User: The target is a toxin from an Alphaproteobacteria bacterium: MTKFNVIVSPRAKRDLKDIYAYTLQSWGEKKADSYLSNIKTSFLQLLDNPKIGRERLDVQSNLRSLHVEKHVIFYKINDSVIYVLGVLHCRMDVMNYFPSSRE

The starting binder is a nanobody, numbered sequentially like the target: QVQLVETGGGLVQAGGSLRLSCAASGRTSSITTDAWFRQAPGTEREFVALIYRNGKTKYADSVKGRFVISRDNDKNMAYLQMNSLKSEDTAIYYCGAYVWRYYSPDGGITIIAYWGQGTQVTVSS

The two are predicted to dock like this:
Amino acid sequence: MTKFNVIVSPRAKRDLKDIYAYTLQSWGEKKADSYLSNIKTSFLQLLDNPKIGRERLDVQSNLRSLHVEKHVIFYKINDSVIYVLGVLHCRMDVMNYFPSSRE
Amino acid sequence: QVQLVETGGGLVQAGGSLRLSCAASGRTSSITTDAWFRQAPGTEREFVALIYRNGKTKYADSVKGRFVISRDNDKNMAYLQMNSLKSEDTAIYYCGAYVWRYYSPDGGITIIAYWGQGTQVTVSS
């Protein structure tokens, strides 16, 4: 059985840290823990169903997005690897976080 | 490497209860999260519940208040207590275990999933 791995990029890891810090400052520890937990659960959902996110051909080929809370997880599937590129607020411009020439 | 085996599935009348067990073997100390998913014929796999190592839980809305996930760290067991069962709970139930590696050489996180073979739960009216 082919197993998928999720790799959370260093960029996406920093996004998670920023989200936790903002939510903690704005709403307290209970809300911040719950919010981050929901995002982490979405990563586990990707392992179970990698194609659950929408194809984002409007941004890049092979890019998919999955909404969670007020954020969007951007990821790619390559063979047995799900590579999480970033976790962006739903109102952010994707191009500001994924410079086109290197993505 | 982690191996998972589900037990406890079977036939039960609506309104009844059933307890599923998931036994983990292998490198079980690395497991950070246990989960249950289910799949009925002709549908996509559906999240049911998860439990983190620190005891925090999450549930799908469809099972909240009826199902309870728990874990016994000493026995490397995860459990799903299913109460007030309904016909729509009929499905194959899969346990999963997740390993999170926070100190990858490139500064990212790696998440690896392990799955059991599934156990059938059938709820008769």

Reply: All structures and binding outcomes here are computed, with no experiment behind them.

User: How do the binder substitutions Tyr52 to Lys, Tyr102 to Thr, Asp106 to Ser and Gly108 to Ser affect recognition?

Reply: Predicted recognition looks essentially the same, so the starting design remains the current lead. Like the tyrosine, Lys52 hydrogen-bonds to the target's Ser37, though no longer to its backbone. The other three positions, in CDR3, only graze the target before and after, which may explain the tolerance.

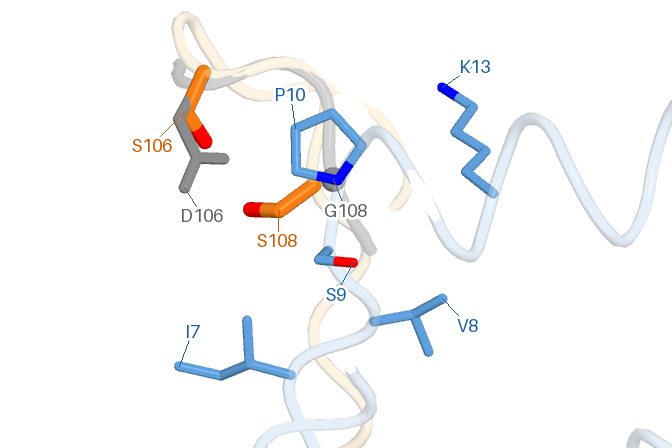
Gly108 to Ser and Asp106 to Ser near target Ile7 through Pro10 and Lys13, with old side chains gray, new ones orange and target residues blue. Throughout, dashed lines are the polar contacts of just the one model drawn; the discussion ignores those that don't recur across predictions.

User: With Trp100 to Asp, Tyr102 to Asp, Ile111 to Tyr and Ile112 to Trp, does it bind more tightly?

Reply: No; predicted binding is weaker, with no reliable placement. In the current lead, Trp100 rests against the target's Lys40, Phe43 and Leu44, and Ile111 against its Val6, Phe43 and Leu47. Charge or extra bulk may suit this largely hydrophobic surface poorly.

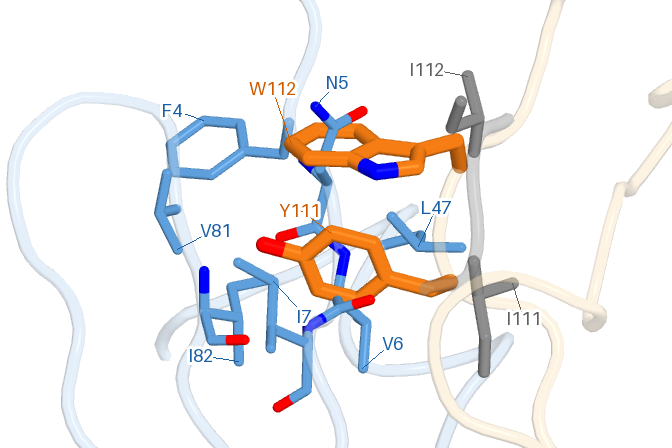
Ile111 to Tyr and Ile112 to Trp, overlaid on the earlier pose, near target Phe4 through Ile7 and Leu47.

User: Which direction does binding move with Thr33 to Val and Gly107 to Asp?

Reply: Downward in the prediction, and the pose becomes uncertain. Thr33 in CDR1 only brushes the target's Leu44, and Gly107 its Pro10 and Lys13, so the contacts do not explain the drop.

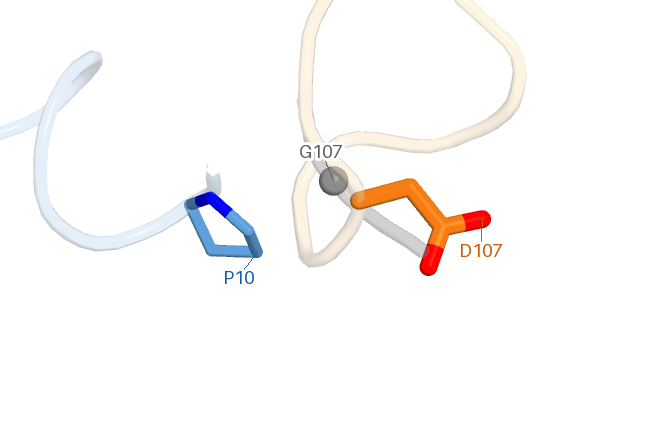
Gly107 to Asp beside target Pro10.

User: Is affinity lost or gained with Leu50 to Ser, Lys58 to Thr, Gly108 to Phe and Ile111 to Phe?

Reply: The variant loses predicted affinity and has no dependable pose. In CDR2, Leu50 and Lys58 both lie against the target's Thr41, and Lys58 also hydrogen-bonds to its Asn38. Shorter side chains may forfeit that coverage, while the phenylalanines could crowd CDR3.

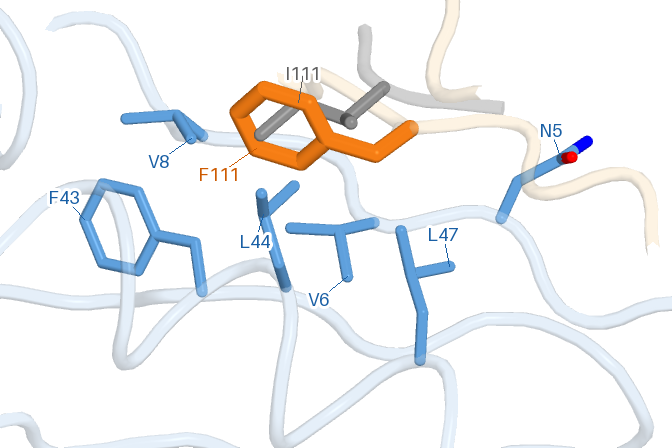
Ile111 to Phe, overlaid on the earlier pose, near target Val6, Phe43, Leu44 and Leu47.

User: Is binding gained or reduced with Tyr52 to Asp, Lys58 to Asn and Tyr98 to Phe?

Reply: Gained, by prediction, making this the current lead. Asn58 gives up the lysine's packing but hydrogen-bonds to both Asn38 and Thr41 on the target helix, as an amide's donor and acceptor allow. Phe98 keeps the tyrosine's contacts with target Leu44 and Leu47, while Asp52 loses the bonds to target Ser37. The binder's framework also gains contacts, Phe37 with target Leu44 and Phe47 with target Thr41. No single substitution can take the credit.

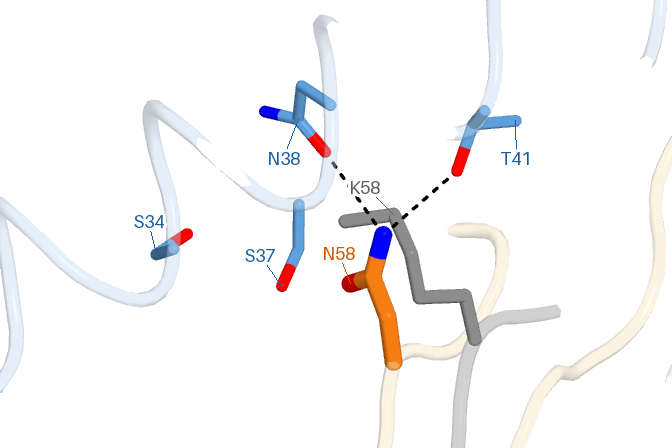
Lys58 to Asn with target Ser34, Ser37, Asn38 and Thr41.

User: What happens to recognition with Asn58 to Gly, Tyr103 to Arg, Gly107 to Ser and Ile111 to Val?

Reply: Predicted recognition suffers badly, and no clear pose emerges. Glycine cannot make Asn58's side-chain hydrogen bonds, and valine offers less than Ile111 to the target's hydrophobic patch. Either could matter.

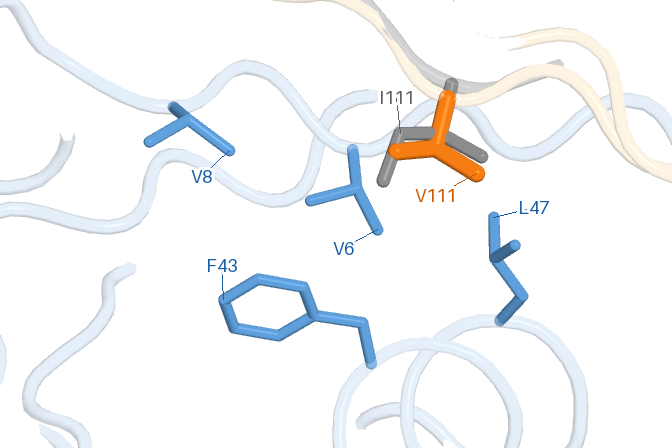
Ile111 to Val with target Val6, Val8, Phe43 and Leu47.

User: Do Asn58 to Thr and Gly108 to Val give tighter binding than the current lead?

Reply: No; predicted binding is much weaker, with an unresolved pose. Threonine may be too short to bridge the target's Asn38 and Thr41. Valine also restricts the backbone where Gly108 skims target Val8 through Pro10.

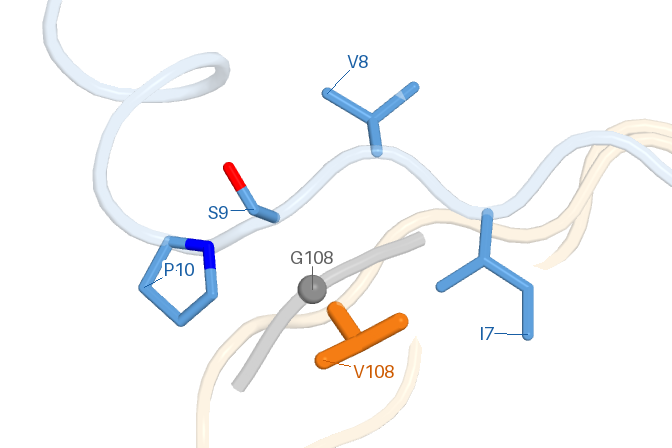
Gly108 to Val beside target Ile7 through Pro10.

User: Where does binding go with Phe98 to Leu, Ile109 to Val, Ile111 to Ser and Tyr114 to Lys?

Reply: Sharply downward in the model, without a credible placement. In the current lead, Ile109 and Ile111 pair backbone to backbone with the target's strand at Val8 and Val6, and their side chains cover those same residues. Shrinking both, along with Phe98, plausibly strips away hydrophobic support.

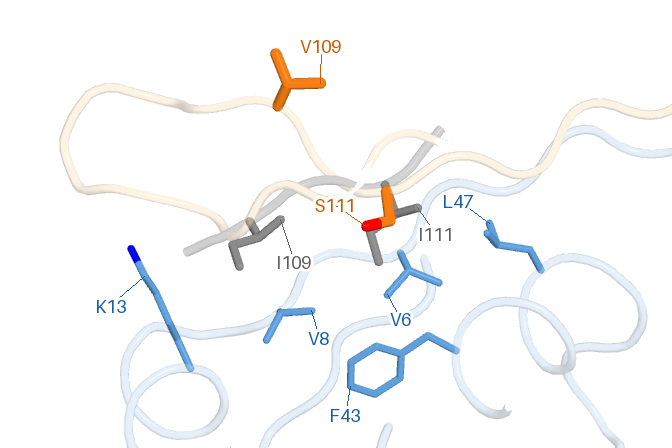
Ile111 to Ser and Ile109 to Val, overlaid on the earlier pose, with target Val6, Val8, Lys13, Phe43 and Leu47.

User: Does a variant with Phe98 to Trp, Tyr103 to Trp and Ile109 to Leu lose or gain affinity?

Reply: It loses a great deal of predicted affinity, and its pose is doubtful. Tyr103 has no stable target contact to lose. Tryptophan may be too large for Phe98's place against target Leu44 and Leu47, and leucine branches differently from Ile109, so hydrophobicity alone seems insufficient.

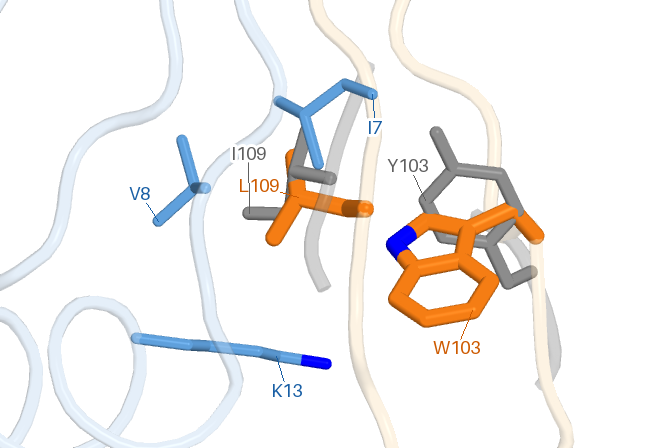
Ile109 to Leu and Tyr103 to Trp with target Ile7, Val8 and Lys13.

User: Is binding gained or reduced with Tyr102 to Leu, Tyr103 to Phe and Ile109 to Lys?

Reply: Greatly reduced in the prediction, with no settled pose. The tyrosines hardly engage the target, so suspicion falls on Lys109, which would put a positive charge where isoleucine meets the target's Val8 and Lys13.

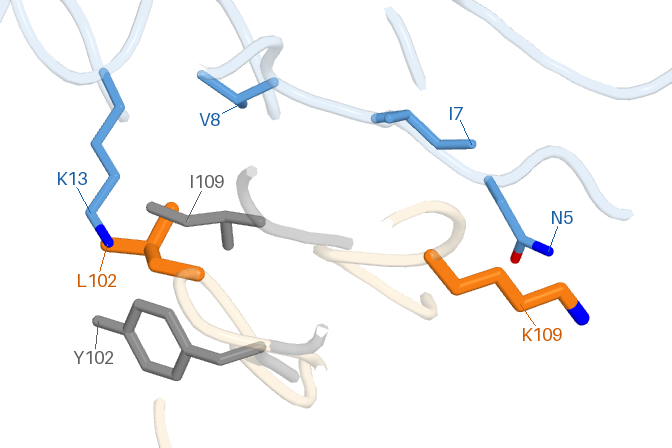
Ile109 to Lys and Tyr102 to Leu, overlaid on the earlier pose, with target Asn5, Ile7, Val8 and Lys13.

User: How does recognition respond to Gly107 to Tyr, Ile109 to Val and Ile111 to Val?

Reply: Modelled recognition suffers heavily, and the placement is unreliable. Valine suits a strand, but each one has a carbon fewer than isoleucine to bury against the target. The bulky Tyr107 could also be responsible.

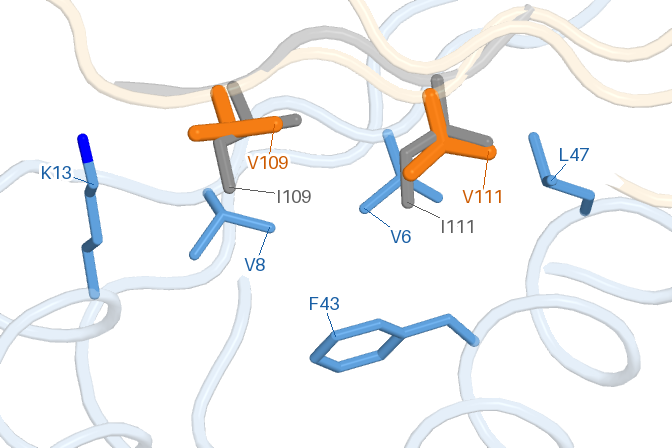
Ile111 to Val and Ile109 to Val with target Val6, Val8, Lys13, Phe43 and Leu47.

User: Is binding tighter with Gly107 to Asn, Gly108 to Thr, Ile112 to Ser and Ala113 to Pro?

Reply: Yes, it is predicted to be much tighter, and this becomes the current lead. Three glancing contacts become substantial: Asn107 meets target Pro10 and hydrogen-bonds to Lys13, Thr108 rests on target Ile7, Val8 and Pro10, and Ser112 hydrogen-bonds to target Asn5. Pro113 keeps alanine's contact with target Leu47 and adds Lys3 and Phe4. Together they probably extend the grip along the strand, with both pairing isoleucines intact.

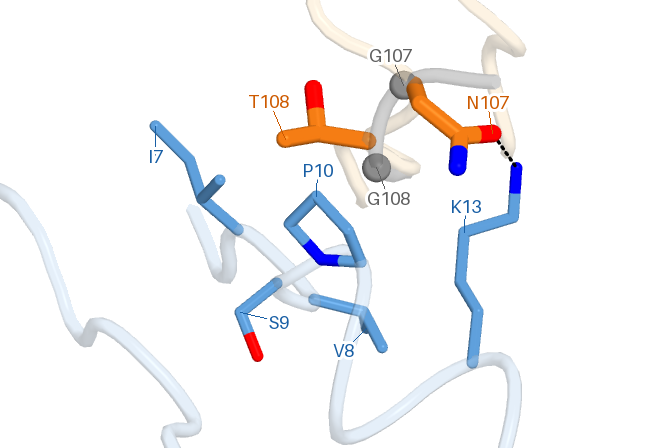
Gly108 to Thr and Gly107 to Asn with target Ile7 through Pro10 and Lys13.

User: Which way does binding move with Phe98 to Gln and Ile109 to Tyr?

Reply: Steeply downward, by prediction. Tyr109 preserves the strand pairing and isoleucine's contacts. Gln98 gains a hydrogen bond to the target's Lys40 backbone but leaves its Leu47, as does the binder's Ile111. A polar bond seems poor compensation for that hydrophobic cover, though tyrosine may share the blame.

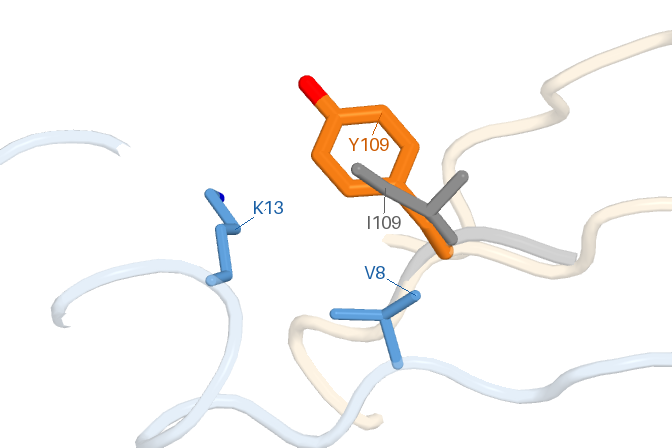
Ile109 to Tyr with target Val8 and Lys13.

User: Is affinity lost or gained with Ile109 to Thr and Thr110 to Val?

Reply: Predicted affinity is lost. Val110 sits more closely against target Asn5, but the shorter Thr109, while still paired with target Val8, no longer reaches Lys13. The binder's Thr108 also slips off that valine. Backbone pairing apparently needs side-chain support.

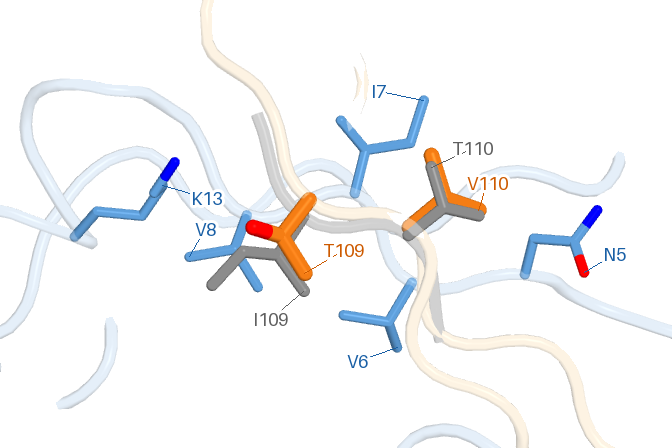
Ile109 to Thr and Thr110 to Val with target Asn5 through Val8 and Lys13.

User: Is binding gained or reduced with Thr108 to Asn and Ile111 to Leu?

Reply: Much reduced, in the model. Asn108 keeps target Ile7 but loses Val8 and Pro10, and the binder's Trp100 leaves target Lys40. Leu111 retains isoleucine's partners, so the visible damage lies elsewhere, although a subtler misfit is possible.

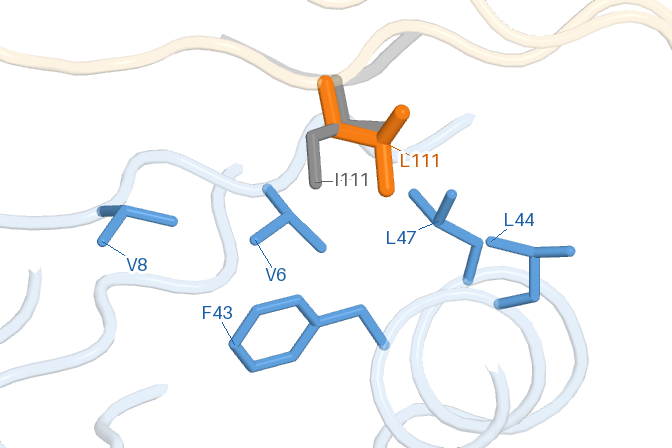
Ile111 to Leu with target Val6, Val8, Phe43, Leu44 and Leu47.

User: What do Leu50 to Asn, Asn58 to Asp, Thr108 to Ile and Ile111 to Met do to recognition?

Reply: Predicted recognition suffers severely, leaving no trustworthy pose. Asn50 brings polarity where leucine covers target Thr41 and Leu44, and Asp58 lacks asparagine's hydrogen-bond donor. The other two reshape the strand contact, so the cause is unclear.

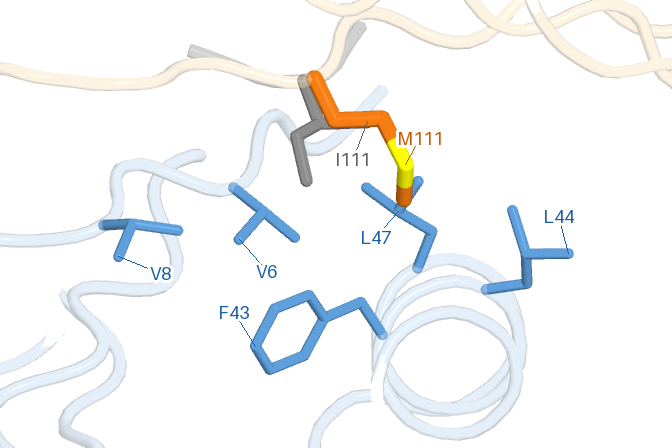
Ile111 to Met with target Val6, Val8, Phe43, Leu44 and Leu47.

User: Does the variant with Asp34 to Val and Trp100 to Phe bind more tightly?

Reply: Yes, it is predicted to, and it becomes the current lead. Position 34 in CDR1 has no lasting target contact either way, and Phe100 keeps target Lys40 but loses Phe43. The contacts do not explain the gain; removing a charge might help the binder's own packing.

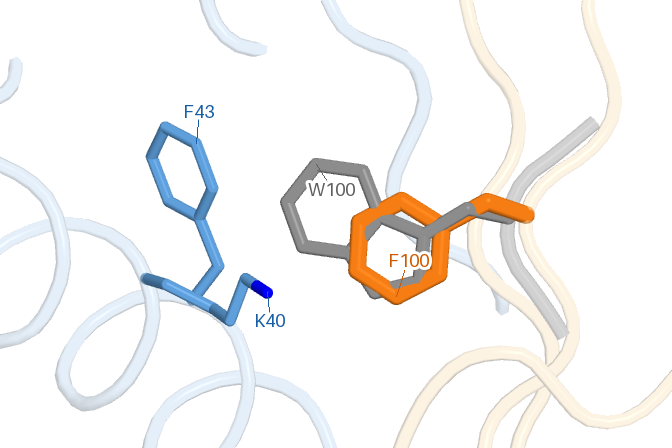
Trp100 to Phe with target Lys40 and Phe43.

User: Which design is best overall?

Reply: That last variant, predicted to bind far better than the start and with a confident interface: QVQLVETGGGLVQAGGSLRLSCAASGRTSSITTVAWFRQAPGTEREFVALIDRNGKTNYADSVKGRFVISRDNDKNMAYLQMNSLKSEDTAIYYCGAFVFRYYSPDNTITISPYWGQGTQVTVSS

It carries Asp34 to Val, Tyr52 to Asp, Lys58 to Asn, Tyr98 to Phe, Trp100 to Phe, Gly107 to Asn, Gly108 to Thr, Ile112 to Ser and Ala113 to Pro.

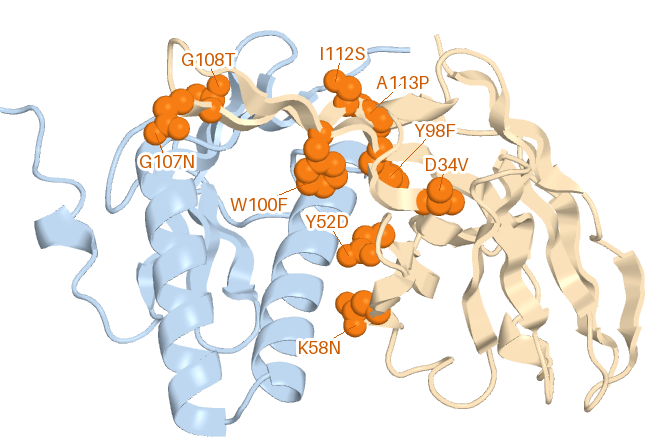
The final complex, with the target pale blue, the binder pale orange and side chains that differ from the start as orange spheres.

User: What does this target want from a binder?

Reply: The predictions favor a CDR3 that pairs with the target's strand at Val6 and Val8 through binder Ile109 and Ile111. Around these, they favor compact polar side chains (Asn107, Thr108 and Ser112) and Pro113.

Along the target's helix, they favor binder Phe98 over target Leu44 and Leu47, binder Leu50 and Phe100 against target Lys40, and binder Asn58 bonding to target Asn38 and Thr41. In the final model, binder Arg45, Asp52 and Lys56 form salt bridges with target Asp48, Lys40 and Asp33, respectively.

They disfavor replacing either pairing isoleucine, even conservatively, moving away from Phe98 or Asn58, and making position 50 polar. Every variant combines substitutions, so these preferences remain inferences.